# Mutating a minibinder against chloroplastic MTERF4

The target was the chloroplastic transcription termination factor MTERF4 from Myrtoideae.

Target sequence: MRMFISLCSVSFFRRLSLNPAKLCTRCFSAKSPDIRDGLSSFLMRSLNFSRPLALAVSKRFPRATSNSVENSRAVMKYFQKLGFSDAQIRSSVIVCPQILFADIGKTLKPKLDFFQGLGLVGADLGNYISKSASVLSVSLNKRLVPNVQILKGVLFDDKDSRDLIVVLRRCKWIVSKDPESVLSRNIAFLESCGVTGYQHRMLLKRQPSLFVAKESRLNDLVSRVLKMGFSPNSGMLAHALYSVSCISAKTLGKKVKLFRDFGFTEEDVILMLRRAPTLLRVSEEKLKFGIDFLLNIVKCKRTLIVGRPSCLMLSMEDRVVPRCRVLQVIKLRGLMKKDPSFTEMLELNEEAFIERFISRFRDDTDQLLIAYKGHILDV

Starting minibinder: MTAREALEVMIVLMNAEGIDHEILEKLIQYDDDEIEEFFEELEEWKKEYSSEKEVSIEKLQEFLEEILQ

Here is the predicted structure of the unmutated complex.
Amino acid sequence: MRMFISLCSVSFFRRLSLNPAKLCTRCFSAKSPDIRDGLSSFLMRSLNFSRPLALAVSKRFPRATSNSVENSRAVMKYFQKLGFSDAQIRSSVIVCPQILFADIGKTLKPKLDFFQGLGLVGADLGNYISKSASVLSVSLNKRLVPNVQILKGVLFDDKDSRDLIVVLRRCKWIVSKDPESVLSRNIAFLESCGVTGYQHRMLLKRQPSLFVAKESRLNDLVSRVLKMGFSPNSGMLAHALYSVSCISAKTLGKKVKLFRDFGFTEEDVILMLRRAPTLLRVSEEKLKFGIDFLLNIVKCKRTLIVGRPSCLMLSMEDRVVPRCRVLQVIKLRGLMKKDPSFTEMLELNEEAFIERFISRFRDDTDQLLIAYKGHILDV
Amino acid sequence: MTAREALEVMIVLMNAEGIDHEILEKLIQYDDDEIEEFFEELEEWKKEYSSEKEVSIEKLQEFLEEILQ
């Protein structure tokens, strides 16, 4: 069983009233050594730590010596030489104070050289490390190198390691995890579900945190996506995983209810999401407007929308509404004997639409343009 | 003590208790508005345990993982 934190201690920090005696009550039972002046003084003077913060850090290292303070000063100067700002060094120490006691030549330099070799240079290095300082505390040969090699395998054809850097920026701790029990396991699991090749690369670039997620979370996500009817061999499986991972179960439920309230069946919604999983990322307000417009203004059948749900992802203001106005005028004036394909009409580029549905009707061009542009002459 | 100073001390104490470094590295990056929102959420979460003197590290980590999503 893990240790417990007192709610009084957490509430105490919120009130901004840190009493060294109260903080020391817990550390007093641990019999802290008397090095407070050396390390605490260094933290306050050189890293601009508050007194409570310097004491909290110092109490974590009760066996620190004067050599430890000298090493801390050397580490600070080493990071400054690499171009880290004072704020970056300070943040790194707060999260990972043990770096102050690391051997520069044996542990820090090899790891920082490794990241520079990946292309994290100058300010990029400082920005990456200060936001993930714990990477300096994991083994170079047992974790950092193997994890990067595994990632490079998924990111095949990665010119100049550009995709690798994107992955590292989006999930800074991905290289700190156990290569076999976390990263390789999740990769193999996703492969067993049918996520391979380009889909695998795309998913890693867009949502690298899935690749270090707990097994139960990843299993639940995949199970939900498969229950929605996505085939393991579908080219849309990775898009579905990405889209569902970005929204809560509550938000998913709200969007399903929205379609159901407009009279779509559960089977209709499943089929629409299989055909266009990115609908899950369209706002509820845009979905509501688009569905209402197509069903109640244009009088489209639900089966049309289910067959091409991507119509709901088009700009309603700039494409769907204007083009539907033009078609309404064409129908009312009897300018076409056959109704055009609704989906083809919406998919035409602007020039082709204007040529086919406006310019073609020379006697009616002015009225069709007025309908298309939505009362431009009245504004 | 400012809200940022309180967060920093809390990060060091949570690290000593074994809270995952990934959580702590996200928290240290919060701006002042995010810090105020965090403490508001923490106070609401604490109300669920108002009758308890201690909360397990696992429950605290679950809360932190939820708010950092």

All structures and outcomes here were computed, and none was measured in an experiment.

## Step 1: His21Leu + Lys46Arg

His21Leu + Lys46Arg left predicted affinity about where it was in the starting design. On the binder's helix 2, Leu21 kept the histidine's contact with target Ser134 and also reached Trp173. On helix 3, Arg46 met target Val10, whereas the lysine had no stable partner. Elsewhere, binder Glu5 settled against target Ser50, and binder Ala16 left target Arg60. These exchanges brought no net benefit, so the starting design remained the current lead.

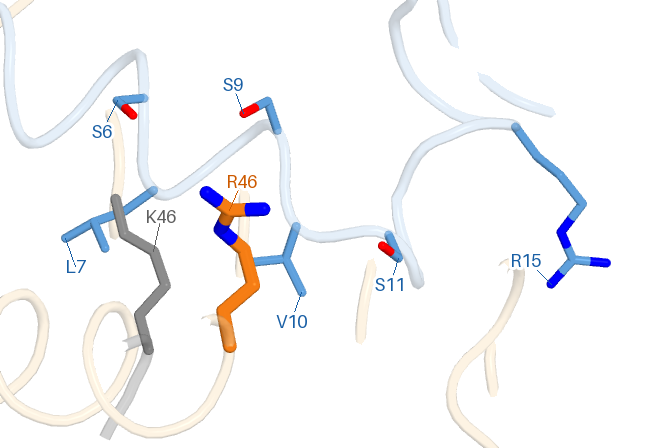
Lys46Arg, with the old side chain in gray, the new one in orange, and target residues including Leu7, Val10 and Arg15 in blue. Throughout, dashed lines are the polar contacts of just the one model drawn; the description keeps to bonds found in a majority of the models.

## Step 2: Ile28Tyr + Leu60His

The design carrying Ile28Tyr + Leu60His was predicted to bind worse than the current lead and was dropped. Tyr28, on helix 2, lay against target Ser91, Ile94 and Val95 as the isoleucine had, but the binder shifted and its Ile11 lost touch with target Ile94. The larger ring may have fitted this mostly nonpolar patch poorly. Position 60, on helix 4, had no lasting target contact before or after, although a polar histidine there could have disturbed the binder's own packing.

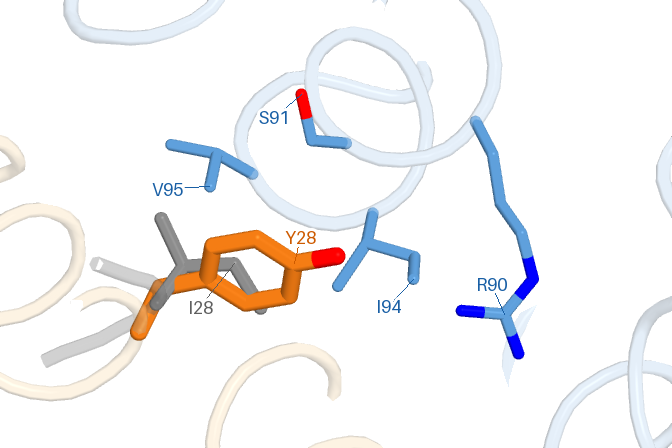
Ile28Tyr beside target Arg90, Ser91, Ile94 and Val95.

## Step 3: Phe39Glu + Leu60Phe

Phe39Glu + Leu60Phe was predicted to be tolerated, with no advantage over the current lead. Neither original residue had engaged the target consistently. Glu39, on helix 3, now hydrogen-bonded to the backbone of target Phe13 and Arg14, and Phe60 rested against target Ile5 and Val10. Binder Met10 and Trp45 also gained contacts with this N-terminal stretch of the target. A broader interface thus did not raise predicted affinity, and neither mutation was kept.

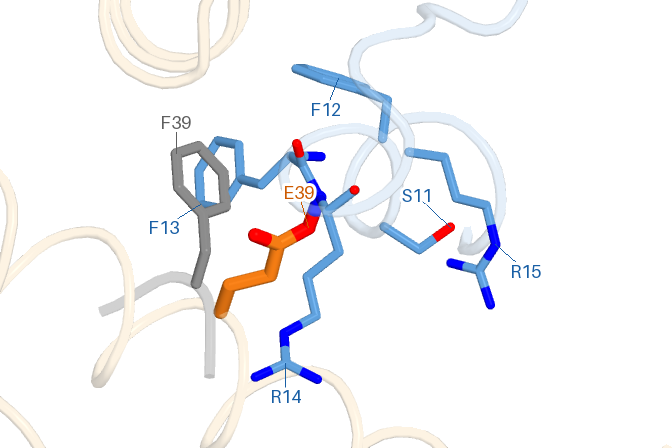
Phe39Glu with target residues Ser11 through Arg15.

## Step 4: Glu5Ala + Glu8Met

With Glu5Ala + Glu8Met, both on helix 1, predicted affinity decreased sharply. Glu5 had only grazed target Ser50, and alanine found no regular partner. Met8 preserved the nonpolar contacts with target Leu53 and Ile94 but, being uncharged, could not replace the glutamate's salt bridge to Arg90. The binder also moved. The lost charge pair was the likeliest cause, though the two mutations were not tested apart. The current lead stayed as it was.

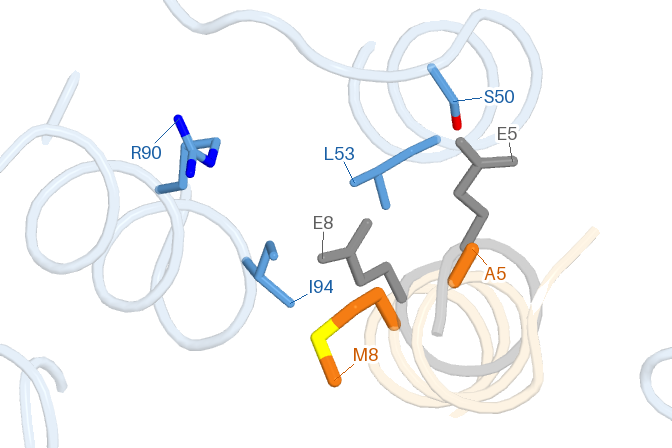
Glu5Ala + Glu8Met near target Ser50, Leu53, Arg90 and Ile94.

## Step 5: Glu5Met + Glu25Arg

Glu5Met + Glu25Arg was disfavored by the calculation and was not carried forward. Glu25, on helix 2, had hydrogen-bonded to the backbone of target Ala133 and Ser134 and to the Ser134 side chain. These residues begin a helix, where exposed backbone NH groups typically suit a carboxylate. Arg25 lay against target Lys131, Ser132 and Trp173 but made none of those bonds, which plausibly explained the decline. The binder shifted, its Lys26 leaving target Trp173 and its Gln29 leaving target Lys131. Met5 made firmer contact with target Ser50, but its separate effect was unknown.

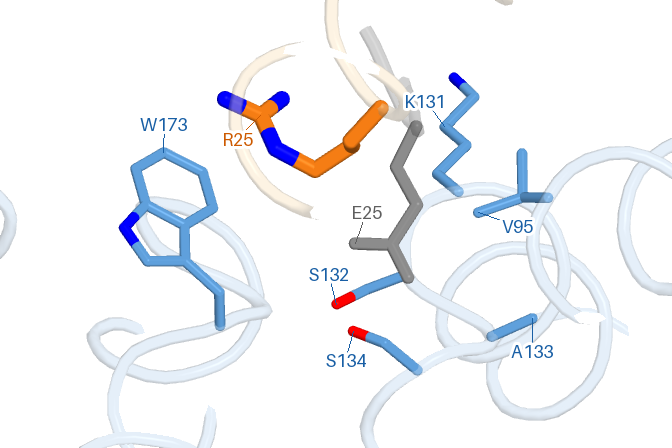
Glu25Arg with target Val95, Lys131 through Ser134, and Trp173.

## Step 6: Glu8Leu + Leu42Trp

By the model, Glu8Leu + Leu42Trp made the design less likely to bind, so the current lead was retained. Like methionine before it, Leu8 touched target Leu53 and Ile94 but gave up the salt bridge to Arg90. Trp42, on helix 3, gained a contact with target Leu7, and the binder changed position. This result strengthened the inference that position 8 needed its charge as well as its nonpolar carbons.

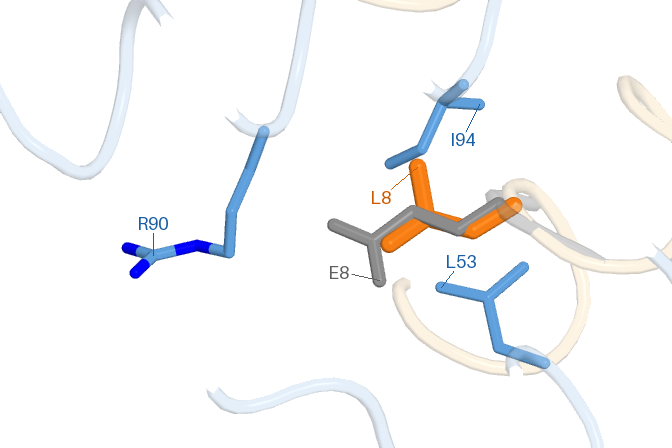
Glu8Leu next to target Leu53, Arg90 and Ile94.

## Step 7: Asn15Gly + Glu25Asp

Asn15Gly + Glu25Asp was predicted to be advantageous, and this design became the current lead. Asp25 kept the hydrogen bonds to target Ala133 and Ser134, lost the contact with Val95, and now touched and hydrogen-bonded to Trp173. On helix 1, Gly15 gave up the asparagine's hydrogen bond to target Arg60 and only brushed that residue. As the binder resettled, its Val12 reached target Ile94. The shorter acid may have seated helix 2 better, but the glycine could also have helped by making room.

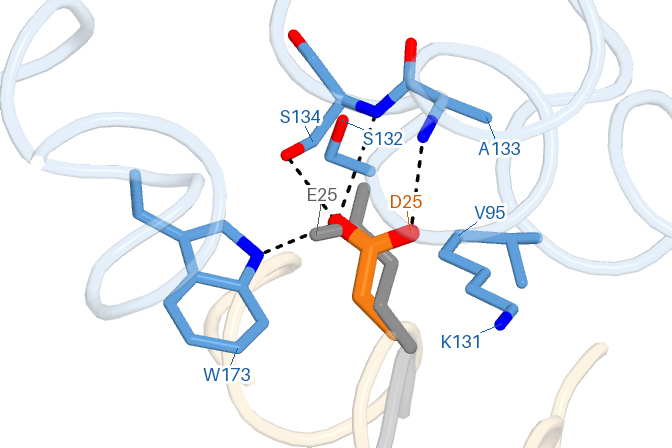
Glu25Asp among target Val95, Lys131 through Ser134, and Trp173.

## Step 8: Met1Val + Glu40Arg

Adding Met1Val + Glu40Arg to the new lead made no appreciable difference to predicted affinity. At the binder's N-terminus, valine touched the target's own Met1 in place of Pro52. On helix 3, Glu40 had made only glancing contact with target Phe4, and arginine held no contact steadily. Although the binder shifted, both positions appeared peripheral, and the mutations were set aside.

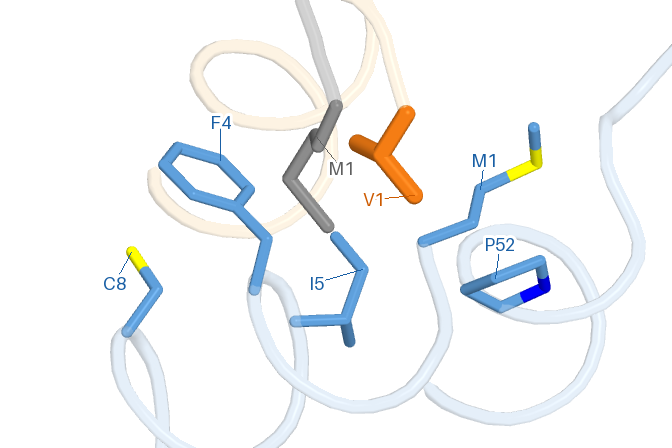
Binder Met1Val with target Met1, Phe4, Ile5, Cys8 and Pro52.

## Step 9: Ile11Lys + Leu42Ile

Ile11Lys + Leu42Ile was predicted to be severely damaging and was discarded. In the current lead, Ile11 on helix 1 sat against target Ile94 and Val95, and Leu42 touched target Phe12. The mutant could not be placed reliably on the target, so there were no new contacts to interpret. Burying a charged lysine against aliphatic side chains would be costly, which made Ile11Lys the stronger suspect, but a contribution from the β-branched Ile42 could not be excluded.

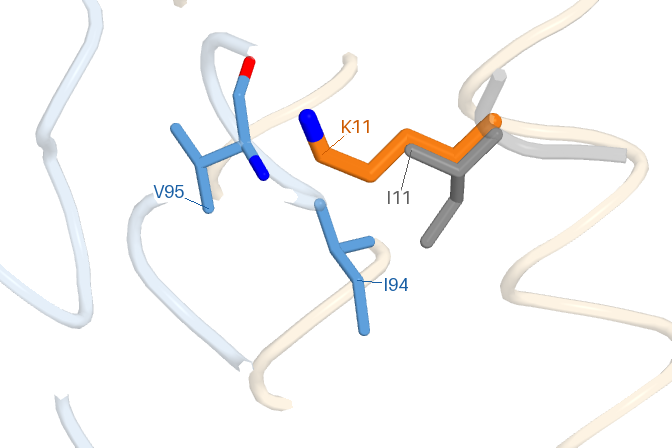
Ile11Lys with target Ile94 and Val95.

## Step 10: Val12Trp + Glu40Phe

The Val12Trp + Glu40Phe variant was predicted to bind far worse than the current lead. Val12, on helix 1, had nestled among target Leu53, Ala56, Val57 and Ile94. Tryptophan lost Ile94 and extended to target Arg60 and Pro97. The binder moved, bringing its Glu5 against target Ser50 but separating its Glu8 from target Leu53 and its Ile11 from target Ile94 and Val95. Phe40 found no stable partner. The indole was probably too large for the site and pried its neighbors away. Neither mutation was kept.

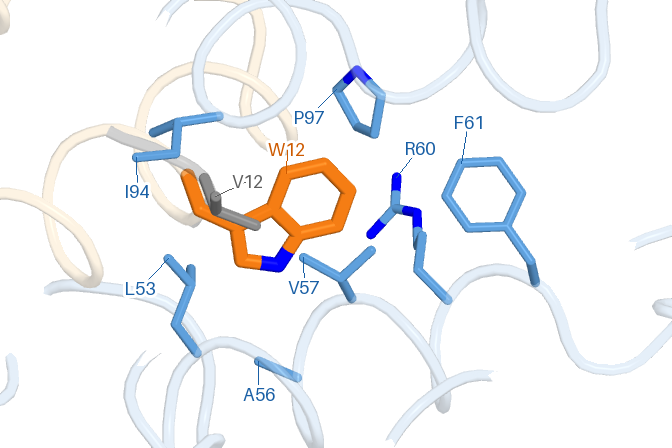
Val12Trp amid target residues including Leu53, Ala56, Val57, Arg60, Ile94 and Pro97.

## Step 11: Glu8Leu + Val9Phe

The calculation strongly disfavored Glu8Leu + Val9Phe, leaving the current lead in place. Leu8 again lacked the salt bridge to target Arg90, and this time it lost Leu53 too. Next to it on helix 1, Phe9 kept the valine's contact with target Pro52 but traded Leu53 for Ala56. Binder Met1 also left target Pro52, binder Val12 left target Ile94, and binder Asp25 lost its hydrogen bond to target Trp173. Bulk at position 9 may have compounded the missing charge, although Val9Phe was never tried alone.

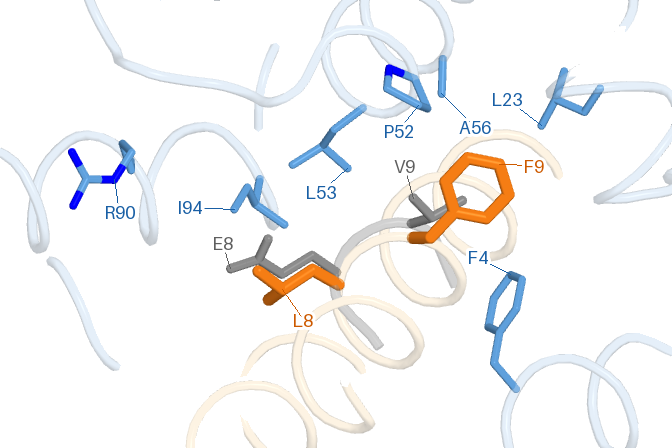
Glu8Leu + Val9Phe facing target residues including Pro52, Leu53, Ala56, Arg90 and Ile94.

## Step 12: His21Leu + Lys46Arg

When His21Leu + Lys46Arg was tried again, now alongside Gly15 and Asp25, predicted affinity increased and the variant became the current lead. Leu21 touched target Ser134 just as the histidine had. Lys46 had rested against target Phe12 in this background, whereas Arg46 lay near target Arg15, a pairing of like charges that is normally unfavorable. The binder shifted, but the contacts did not explain the gain. The same pair had been neutral in step 1, so its effect appeared to depend on the rest of the sequence.

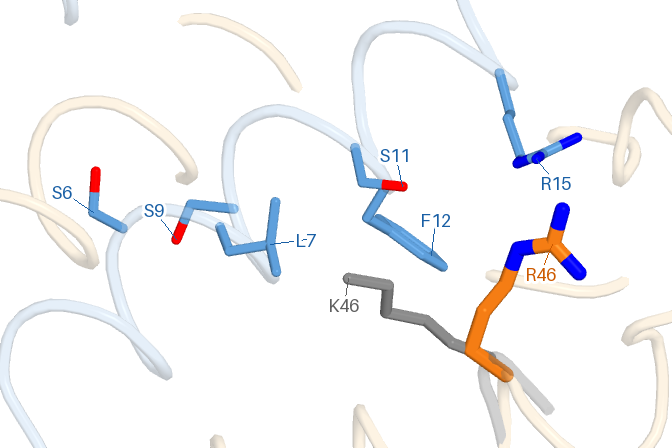
Lys46Arg near target residues including Leu7, Ser11, Phe12 and Arg15.

## Step 13: Ile28Val + Glu41Lys

With Ile28Val + Glu41Lys, the design was about as likely to bind as the current lead, by the model, and was not adopted. Val28 maintained the isoleucine's contacts with target Ser91, Ile94 and Val95, suggesting that this patch accepted a slightly smaller aliphatic residue. Position 41, on helix 3, made no persistent target contact with either charge.

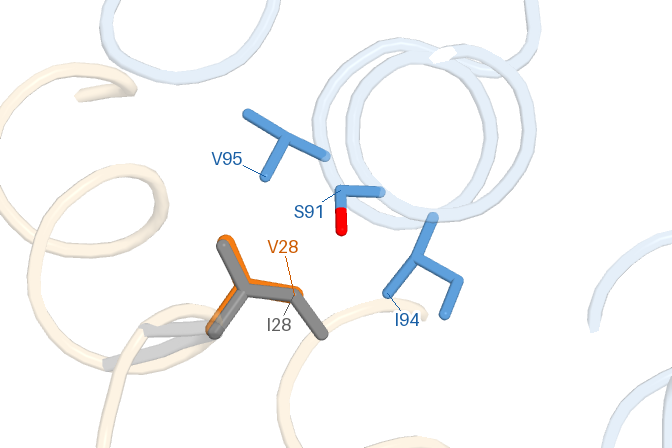
Ile28Val against target Ser91, Ile94 and Val95.

## The final design

The best design came from step 12 and carried Asn15Gly + His21Leu + Glu25Asp + Lys46Arg. It was predicted to bind far better than the start, and its interface was modelled with confidence.

Final sequence: MTAREALEVMIVLMGAEGIDLEILDKLIQYDDDEIEEFFEELEEWRKEYSSEKEVSIEKLQEFLEEILQ

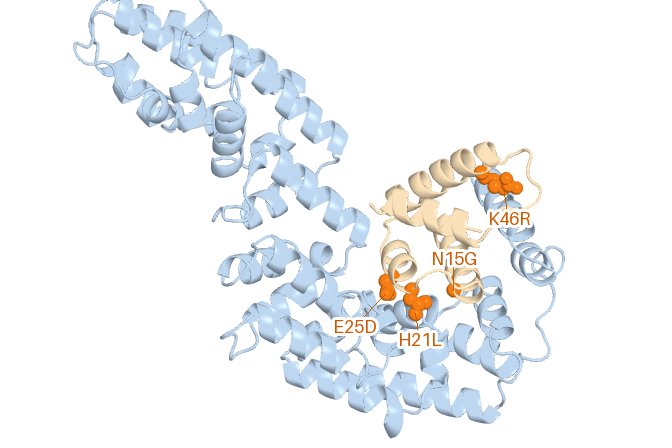
The final complex, with the target in pale blue, the binder in pale orange, and side chains that differ from the start as orange spheres.

## What this target wants from a binder

The predictions favored an interface carried by the binder's first two helices. Compact aliphatic residues, Val9, Ile11, Val12 and Ile28, covered the target's nonpolar surface around Pro52, Leu53, Ala56, Val57, Ile94 and Val95, and valine also served at position 28.

Acidic side chains were favored beside this surface. Binder Glu8 paired with target Arg90, and every variant lacking it was predicted to bind worse. Binder Asp25 hydrogen-bonded to the backbone of target Ala133 and Ser134. In the final model, the hydrogen bond to target Trp173 came from binder Glu22, which also paired with target Lys177 but was never mutated.

Because mutations always came in pairs, lessons about single positions remained inferences. With that caution, the predictions argued against removing the acid at binder position 8 or 25, placing a positive charge at 11, or introducing aromatic bulk at 9, 12 or 28. Extra contacts with the target's N-terminal stretch brought no evident gain in predicted affinity.